# Side-chain choices in a minibinder against MabA

The target is MabA, a 3-oxoacyl-[acyl-carrier-protein] reductase. The site is formed mostly by loops, with some helical segments, and mixes hydrophobic, polar and charged side chains.

Target sequence: MGRVDDKVAVITGGSRGMGAEHARALVAEGAKVVIGDILDDEGKALAAELGAAARYVHLDVTSPEDWQTAVTTAVDEFGRVNVLVNNAGIVNGSTIQQFRLDKWKQILDVNLTGTFLGIQAVADLMIEAGGGSIINVSSVEGLRGSPWAHGYVATKWGVRGLAKSVALELAPHNVRVNSIHPGLVRTPMTEGIPEDMVKVPMGRAAQSSEVSTFVVFLASDESSYATGAEFVMDGGLSADVPHK

Starting 71-residue minibinder: SNEPVYLSEFEQLFFYFLALLREIMASPDPNSPDSKRRRKLAKKIHKQLAKFLNDEFLKKFDIEKRLDSRQ

Predicted starting complex, target first:
Amino acid sequence: MGRVDDKVAVITGGSRGMGAEHARALVAEGAKVVIGDILDDEGKALAAELGAAARYVHLDVTSPEDWQTAVTTAVDEFGRVNVLVNNAGIVNGSTIQQFRLDKWKQILDVNLTGTFLGIQAVADLMIEAGGGSIINVSSVEGLRGSPWAHGYVATKWGVRGLAKSVALELAPHNVRVNSIHPGLVRTPMTEGIPEDMVKVPMGRAAQSSEVSTFVVFLASDESSYATGAEFVMDGGLSADVPHK
Amino acid sequence: SNEPVYLSEFEQLFFYFLALLREIMASPDPNSPDSKRRRKLAKKIHKQLAKFLNDEFLKKFDIEKRLDSRQ
């Protein structure tokens, strides 16, 4: 008996990395998933791995038409949408003096507007179904600042505020909206980086599965009283007061 | 220029890169073995980010010039 047996989740950025692990974790606990990404080959391969519990759709999160396709697929294949994981994002960076406006607009469009469009696409379905869970993937960079990552930081802070605002509006309908804030997460691209190069109080990066545990919890009814809230899993990184 | 990709591992590699630069800039001794190790790692990660993300800023970012302004 799985923790999320009755859940159907749309997961953006779900073809690789943390998004793929979220999809695997949800399916392992009984959910059905629609994997939305722009990495079509990897996404289709993951859906094949997960079998009847998963479908893949091409989903550019800045496209209202792609969102309609993703939601329609979830309803047609699995009967509902009651979980949304807004995991898709991009990175860019520049000095403040040279940060191009088009790059600023691009990261705002993907990380912030894309999150908004996803919430908008599922809201009525969740209200009509009597509830739902929306999970915005922010970062510790949504709690702190970082040089040169100005657009990334702005959007990761922005999705927090969006989550709180929508949570208050949708609370009467039992549609919950929460943010998660991963710190340093071990991935294949970071595999060769020694643990002592960046100081984390627990002395290590997280595994992706350690973040996915919170996604499963927030998707499940176990978190039924959590809305407008923020969940930090960063090994203590943001709890410290920096000093030399 | 290639389209951006939704990859959490590139976000984490970018996070490592920025955090590493902060450690280098905060170092009281830029010539210590740890500072030299971090600089070499930062250059390696910078190359990976520039290649995989195909980002104009990362391709043009002169990591040595930025780090030298801290000495």
């Amino acid at each position: 008996m799985g923790r999320v047996d009755d859940k159907v989740a749309v997961i953006t950025g779900g073809s690789r990395g943390m998004g793929a692990e979220h999809a695997r974790a949800l399916v392992a606990e009984g959910a059905k998933v629609v994997i939305g990404d722009i990495l079509d080959d990897e996404g289709k391969a993951l859906a094949a791995e997960l079998g009847a519990a998963a479908r893949y759709v091409h989903l550019d999160v800045t496209s209202p038409e792609d969102w309609q396709t993703a939601v329609t697929t979830a309803v047609d294949e699995f009967g509902r949408v009651n979980v949304l994981v807004n995991n898709a994002g991009i990175v860019n960076g520049s000095t403040i003096q040279q940060f191009r406006l088009d790059k600023w607009k691009q990261i705002l469009d993907v990380n912030l507007t894309g999150t908004f469009l996803g919430i908008q696409a599922v809201a009525d379905l969740m209200i009509e179904a009597g509830g739902g869970s929306i999970i915005n993937v922010s970062s510790v960079e949504g709690l702190r600042g970082s040089p040169w990552a100005h657009g990334y930081v702005a959007t990761k802070w922005g999705v927090r505020g969006l989550a709180k605002s929508v949570a208050l509006e949708l609370a009467p309908h039992n549609v919950r909206v929460n943010s998660i804030h991963p710190g340093l997460v071990r991935t294949p691209m970071t595999e060769g980086i020694p643990e002592d190069m960046v100081k984390v109080p627990m002395g290590r990066a997280a595994q992706s599965s350690e973040v996915s545990t919170f996604v499963v919890f927030l998707a499940s009814d176990e978190s039924s009283y959590a809305t407008g809230a923020e969940f930090v899993m960063d090994g203590g990184l943001s709890a410290d007061v920096p000093h030399k | 220029s290639n389209e951006p990709v939704y990859l959490s591992e590139f976000e984490q590699l970018f996070f490592y890169f920025l955090a590493l630069l902060r450690e280098i800039m905060a170092s009281p001794d830029p010539n210590s073995p740890d500072s030299k190790r971090r600089r070499k790692l930062a250059k390696k990660i910078h190359k990976q980010l520039a290649k995989f993300l195909n980002d104009e800023f990362l391709k043009k970012f002169d990591i040595e010039k930025r780090l030298d302004s801290r000495q």

Every structure and outcome here comes from computer prediction, and nothing is measured in a laboratory. Each variant is built on the best design so far and compared with it.

## F15->E and F57->D

Binder F15, in helix 1, rests against target V140, E141, L184 and L237, while binder F57, in helix 3, lies on target G93 and S94. What happens when both become acidic?

Result: Predicted affinity rises sharply, and both substitutions are kept. Binder E15 hydrogen-bonds to target S139 and Y152, and binder D57 forms a salt bridge with target R100. These pairings probably outweigh placing E15 near the negative target E141, though neither substitution can be credited alone.

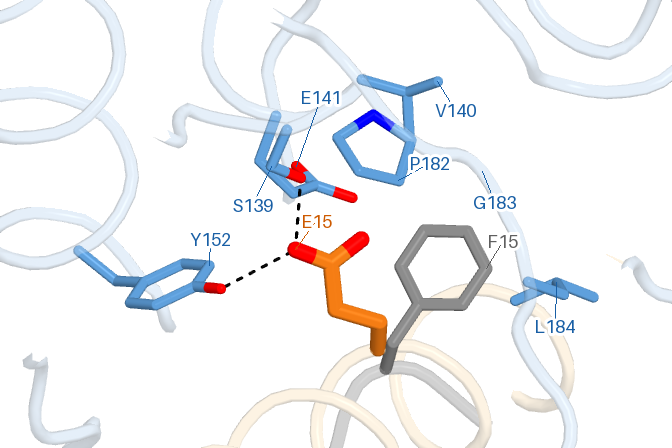
F15->E near target S139, E141 and Y152, with the old side chain gray, the new one orange and target residues blue. Each close-up shows one of several predicted models, with close polar atoms joined by dashes; the discussion ignores those that don't recur across predictions.

## R66->F

In helix 4, binder R66 touches target T95 and W148. How does an aromatic ring fare in its place?

Result: The variant comes out ahead in the prediction and is carried forward. Binder F66 touches only target T95 here. A neutral ring may suit this uncharged patch, but the contacts do not clearly explain the gain.

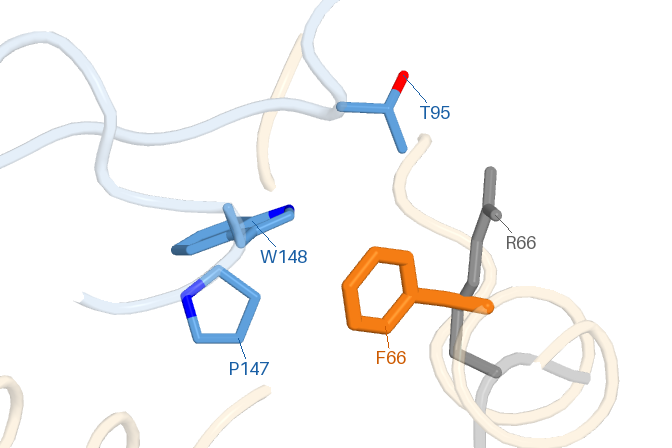
R66->F beside target T95, P147 and W148.

## E9->D

Binder E9, in helix 1, lies against target M189. Does a shorter acid matter?

Result: Predicted affinity holds steady, so E9 stays. Aspartate still reaches target M189 and carries the same charge, which may be why little changes.

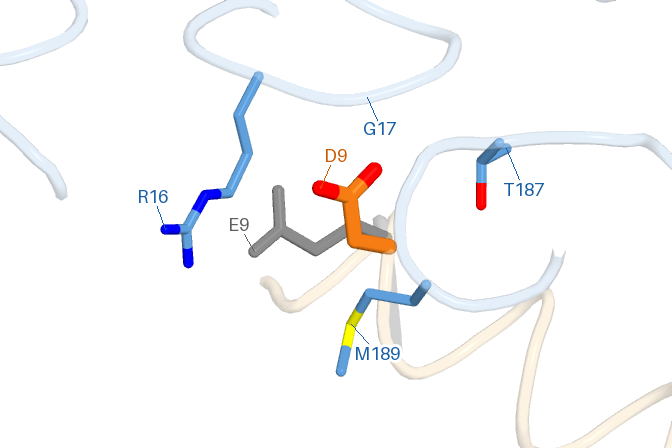
E9->D with target R16, T187 and M189.

## E3->S and Y16->H

Binder E3, in the opening loop, has no lasting target contact, while Y16 in helix 1 meets target L184, T190 and I193. What do serine and histidine change?

Result: The prediction is about level, and neither is kept. Binder S3 also lacks a stable partner, and H16 retains the tyrosine's neighbours, suggesting that a smaller ring can cover this patch.

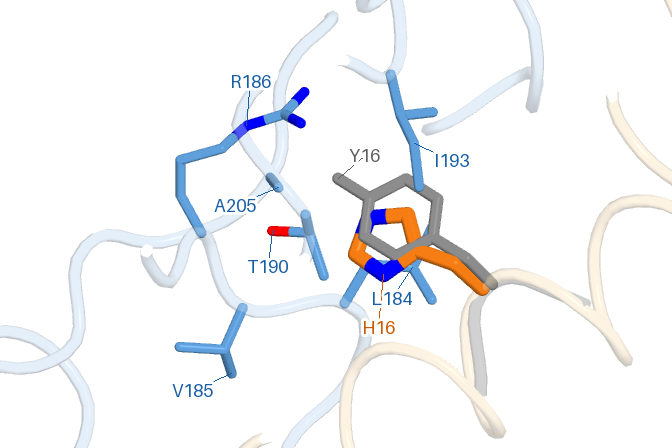
Y16->H among target L184, T190 and I193.

## F14->V and I45->L

Binder F14, in helix 1, sits among target V91, N92, W148, A149 and Y152. Binder I45, in helix 2, grazes target I193. How do valine and leucine compare?

Result: Predicted affinity falls, and the pair is dropped. Binder L45 settles against target I193, but V14 reaches only target V91. Lost ring packing is the likely cause, although this variant cannot separate the two substitutions.

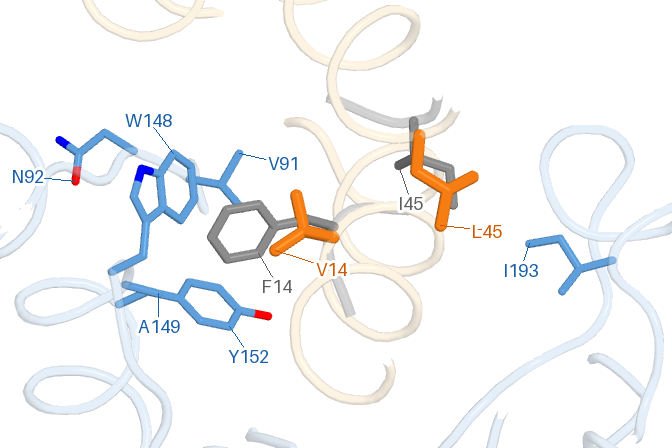
F14->V and I45->L with target V91, W148, Y152 and I193.

## F10->I and F52->E

Binder F10 in helix 1 and F52 in helix 2 both lean on target M189. What follows from replacing both rings?

Result: Predicted affinity is essentially unchanged, and the best design so far stands. Both new side chains still touch target M189, so this methionine apparently does not require aromatic partners.

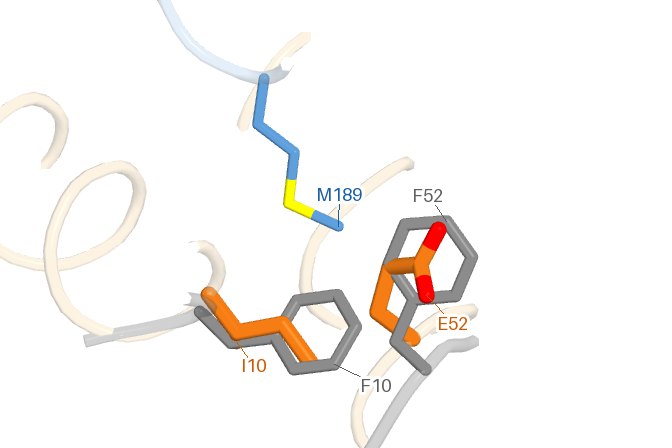
F10->I and F52->E around target M189.

## F14->A

The ring of binder F14 spans target V91, N92, W148, A149 and Y152. What if it alone is trimmed to a methyl group?

Result: The variant scores below the best design so far, so F14 stays. Alanine touches only target V91, and binder E11 loses its hydrogen bond to target Y152. As with valine, a small side chain probably leaves this pocket underfilled.

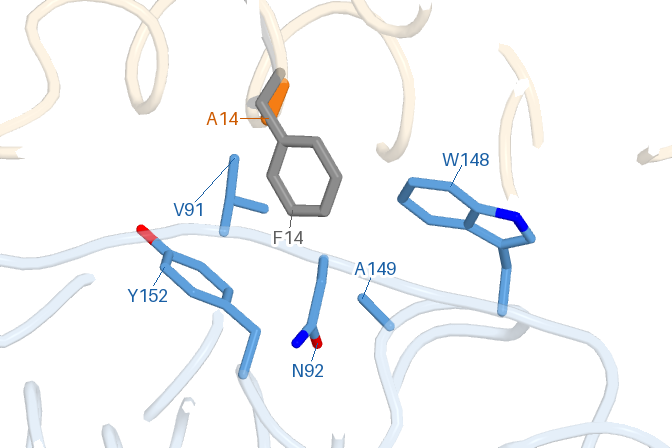
F14->A among target V91, N92, W148, A149 and Y152.

## L7->D and F10->I

Binder L7, in the opening loop, brushes target R16 and G89, and binder F10 rests on target M189. How does an aspartate at 7 fare alongside isoleucine at 10?

Result: Predicted affinity increases, and both are carried forward. Binder D7 forms a salt bridge with target R16, while I10 stays on target M189. The charge pair is the likelier contributor, since I10 also appears in an earlier neutral variant, but D7 is not tested alone.

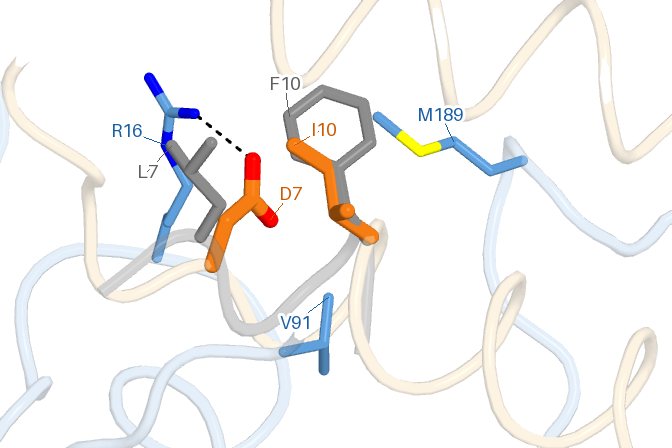
L7->D and F10->I with target R16, V91 and M189.

## F17->V and I45->P

Binder F17, in helix 1, contacts target W148, and binder I45, in helix 2, only skims target I193. What do valine and proline do here?

Result: Predicted affinity falls steeply, and both are discarded. Binder V17 has no lasting target contact, though P45 touches target I193. Proline lacks the backbone hydrogen that a helix uses for bonding, so it may distort helix 2. Losing the ring against target W148 could add to the cost.

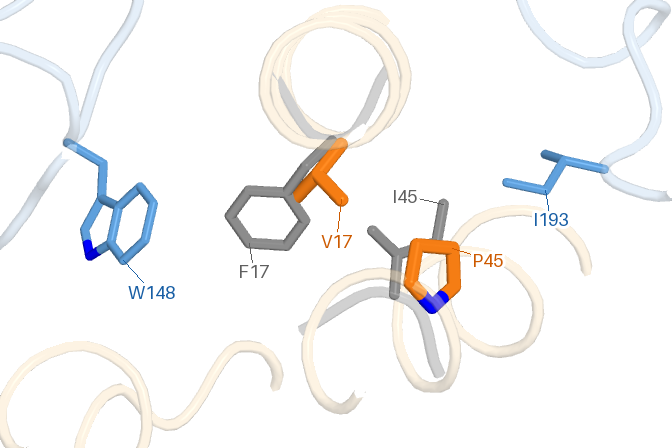
I45->P and F17->V with target W148 and I193.

## R22->N

From helix 1, binder R22 makes a salt bridge with target E141 and a hydrogen bond to target S146. How does a neutral amide compare?

Result: The two designs come out about even in the prediction, and R22 remains. Asparagine keeps the bond to target S146 without the salt bridge, suggesting that this charge pair adds little.

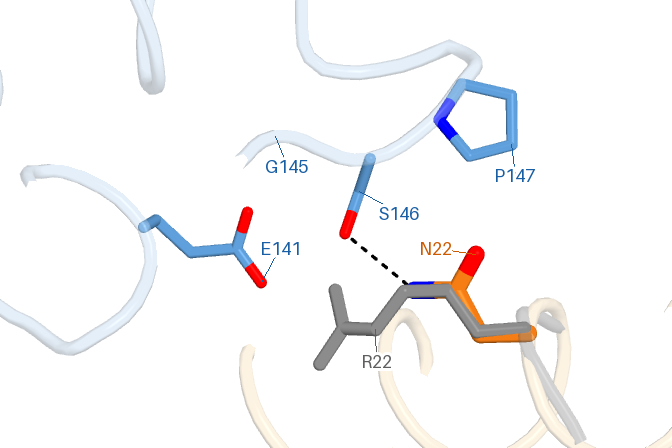
R22->N near target E141, S146 and P147.

## S8->I and F61->L

Binder S8, at the start of helix 1, touches target M18, while binder F61, in a later loop, touches target W148. What happens when both become aliphatic?

Result: This variant comes out behind in the prediction and is set aside. Binder I8 meets target G17 and M18, and binder L61 meets target S94 and W148. Elsewhere, binder F14 loses target N92 and W148, and binder D55 loses its salt bridge with target K103. Added bulk at 8 may shift the binder, though the missing ring at 61 could also matter.

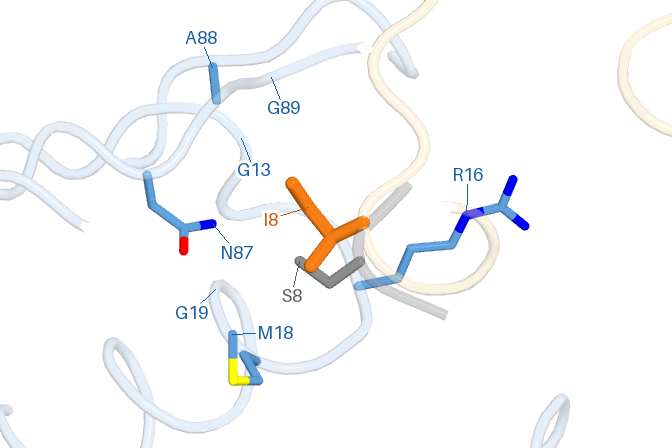
S8->I near target G13, R16, M18 and G19.

## R38->Q

Binder R38, in helix 2, hydrogen-bonds to the backbone of target D196 and M197 and lies against the latter. What does glutamine change?

Result: Predicted affinity barely moves, and R38 is retained. Glutamine still bonds to the backbone of target M197, which may be enough here.

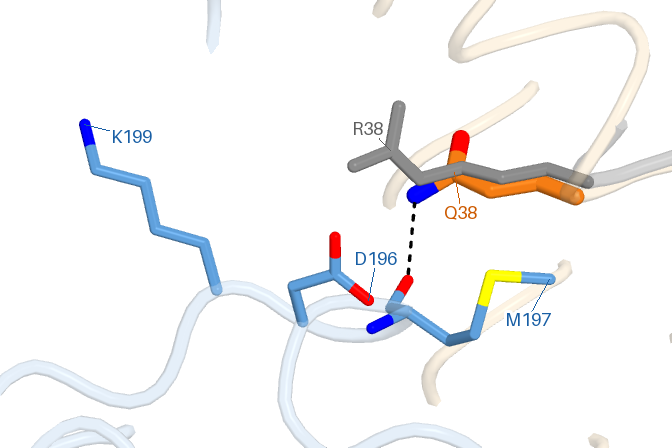
R38->Q beside target D196, M197 and K199.

## F52->E

Binder F52, in helix 2, shares target M189 with binder I10. What does glutamate at 52 do as a lone substitution?

Result: The variant scores level with the best design so far and is not adopted. Binder E52 still touches target M189, plausibly through the nonpolar stem of its side chain.

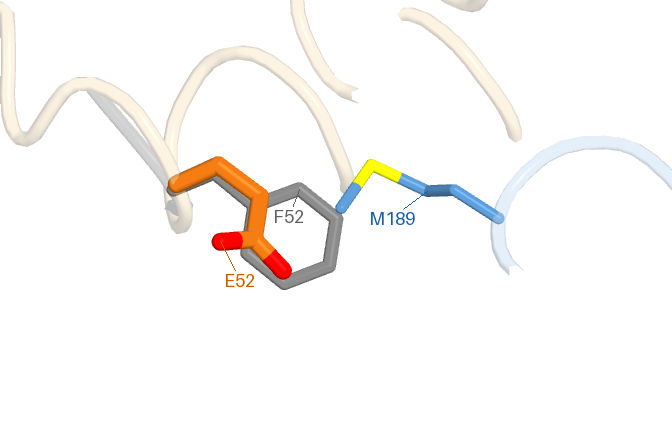
F52->E next to target M189.

## Q12->H

In helix 1, binder Q12 contacts target V185 and T187 and hydrogen-bonds to the V185 backbone. How does histidine fare?

Result: There is no clear shift in predicted affinity, so Q12 stays. Histidine loses the hydrogen bond but keeps both neighbours and adds target M18, perhaps an even trade.

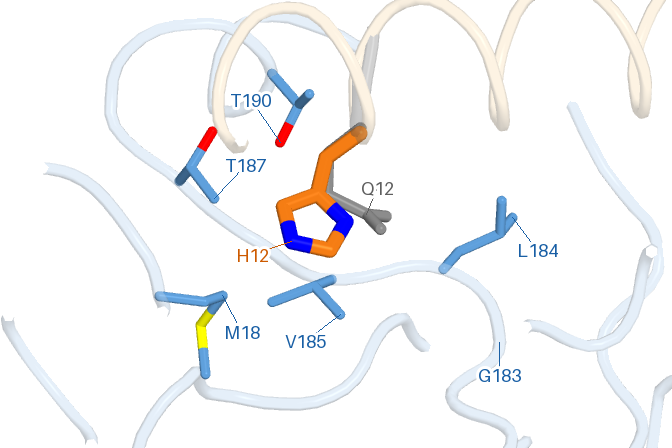
Q12->H among target M18, V185 and T187.

## D7->N and F52->E

Binder D7 pairs with the charge of target R16, and binder F52 lies on target M189. What if the first loses a charge and the second gains one?

Result: Predicted affinity stays about the same, and neither is kept. Binder E52 remains on target M189, and N7 touches target R16 without a salt bridge. The earlier gain with D7 may therefore owe more to a small polar side chain than to charge itself.

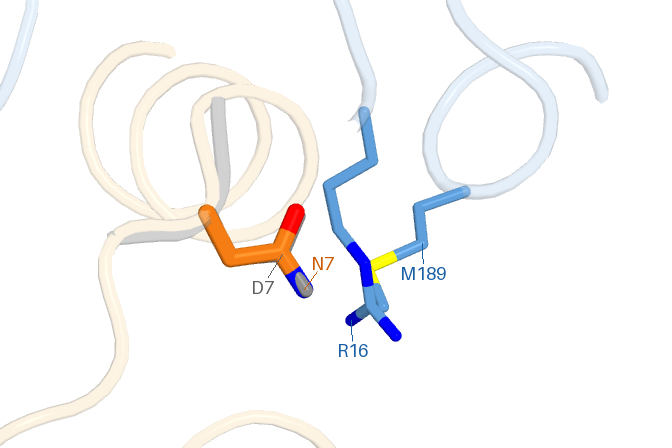
D7->N with target R16 and M189.

## R37->N

Binder R37, in helix 2, forms a salt bridge with target D196 and rests on target M197. Does a short, neutral side chain make a difference?

Result: The prediction shows little change, and R37 stays. Asparagine gives up the salt bridge and only grazes target M197. Competition from water may limit what that charge pair is worth.

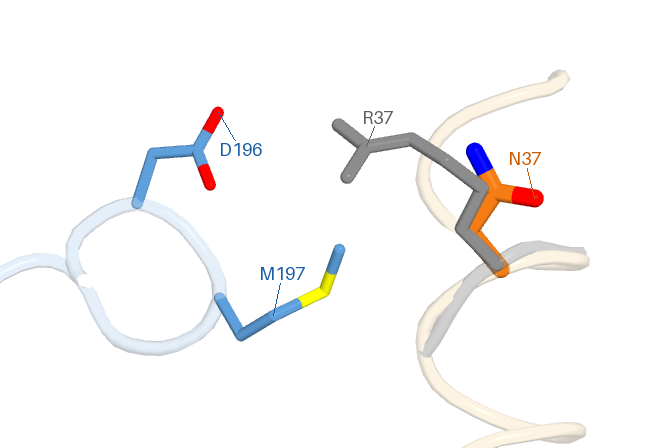
R37->N near target D196 and M197.

## R70->L

Binder R70, in helix 4 near the chain's end, makes no consistent contact with the target. What does leucine do there?

Result: Predicted affinity rises, and the substitution is kept. L70 has no stable target partner either, but binder L21, H46 and F61 gain contacts with target P147, W148 and T95, respectively. The effect may be indirect, through the binder's own packing, though the contacts do not establish a cause.

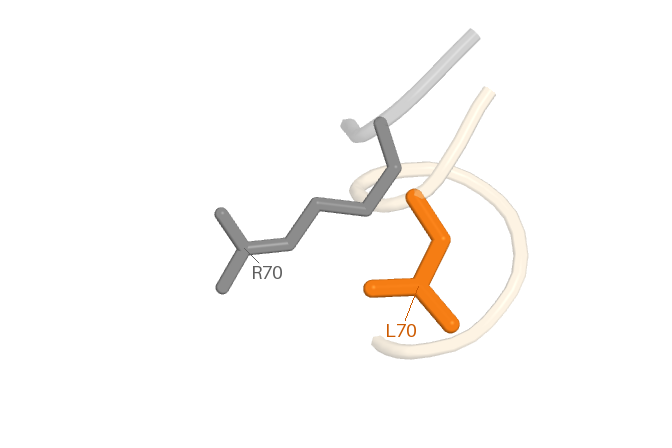
R70->L, with no target residue close enough to be drawn.

## E23->L

Binder E23, in helix 1, touches target V198 and K199 and hydrogen-bonds to the K199 backbone. How does a hydrophobic replacement compare?

Result: The variant roughly ties with the best design so far in the prediction, so E23 remains. Leucine keeps both neighbours without the hydrogen bond, suggesting that this bond is dispensable.

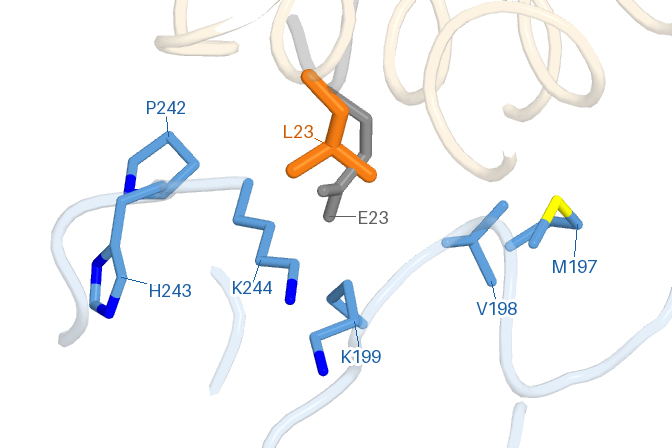
E23->L near target M197, V198 and K199.

## The final design

The best design overall carries L7->D, F10->I, F15->E, F57->D, R66->F and R70->L. It scores far above the start, and its interface is predicted with confidence.

Final sequence: SNEPVYDSEIEQLFEYFLALLREIMASPDPNSPDSKRRRKLAKKIHKQLAKFLNDEDLKKFDIEKFLDSLQ

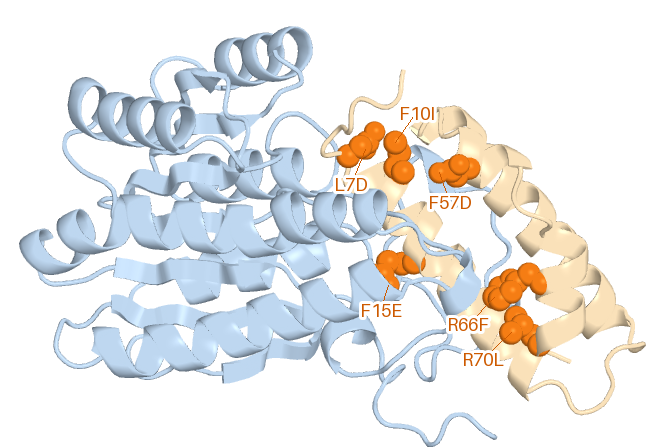
The whole final complex, with the target pale blue, the binder pale orange and side chains that differ from the start as orange spheres.

## What MabA wants from a binder

The predictions favor an interface carried by binder helix 1. Position 14 needs a large side chain, with phenylalanine filling the space between target V91, W148 and Y152. Acids at binder 15 and 57 are favored as a pair, the first bonding to target S139 and Y152 and the second to target R100.

Around this core, the predictions favor a small polar residue at binder 7 beside target R16, phenylalanine at 66 near target T95, and leucine at 70, away from direct contact. Binder positions 9, 10, 12, 16, 22, 23, 37, 38 and 52 tolerate the alternatives tried, even where a modelled salt bridge or hydrogen bond disappears.

The clearest single change to avoid is shrinking binder F14. The predictions also disfavor valine at 17 combined with a helical proline at 45, and isoleucine at 8 combined with leucine at 61. Each of these removes a phenylalanine that touches target W148, which suggests keeping aromatic side chains around that tryptophan.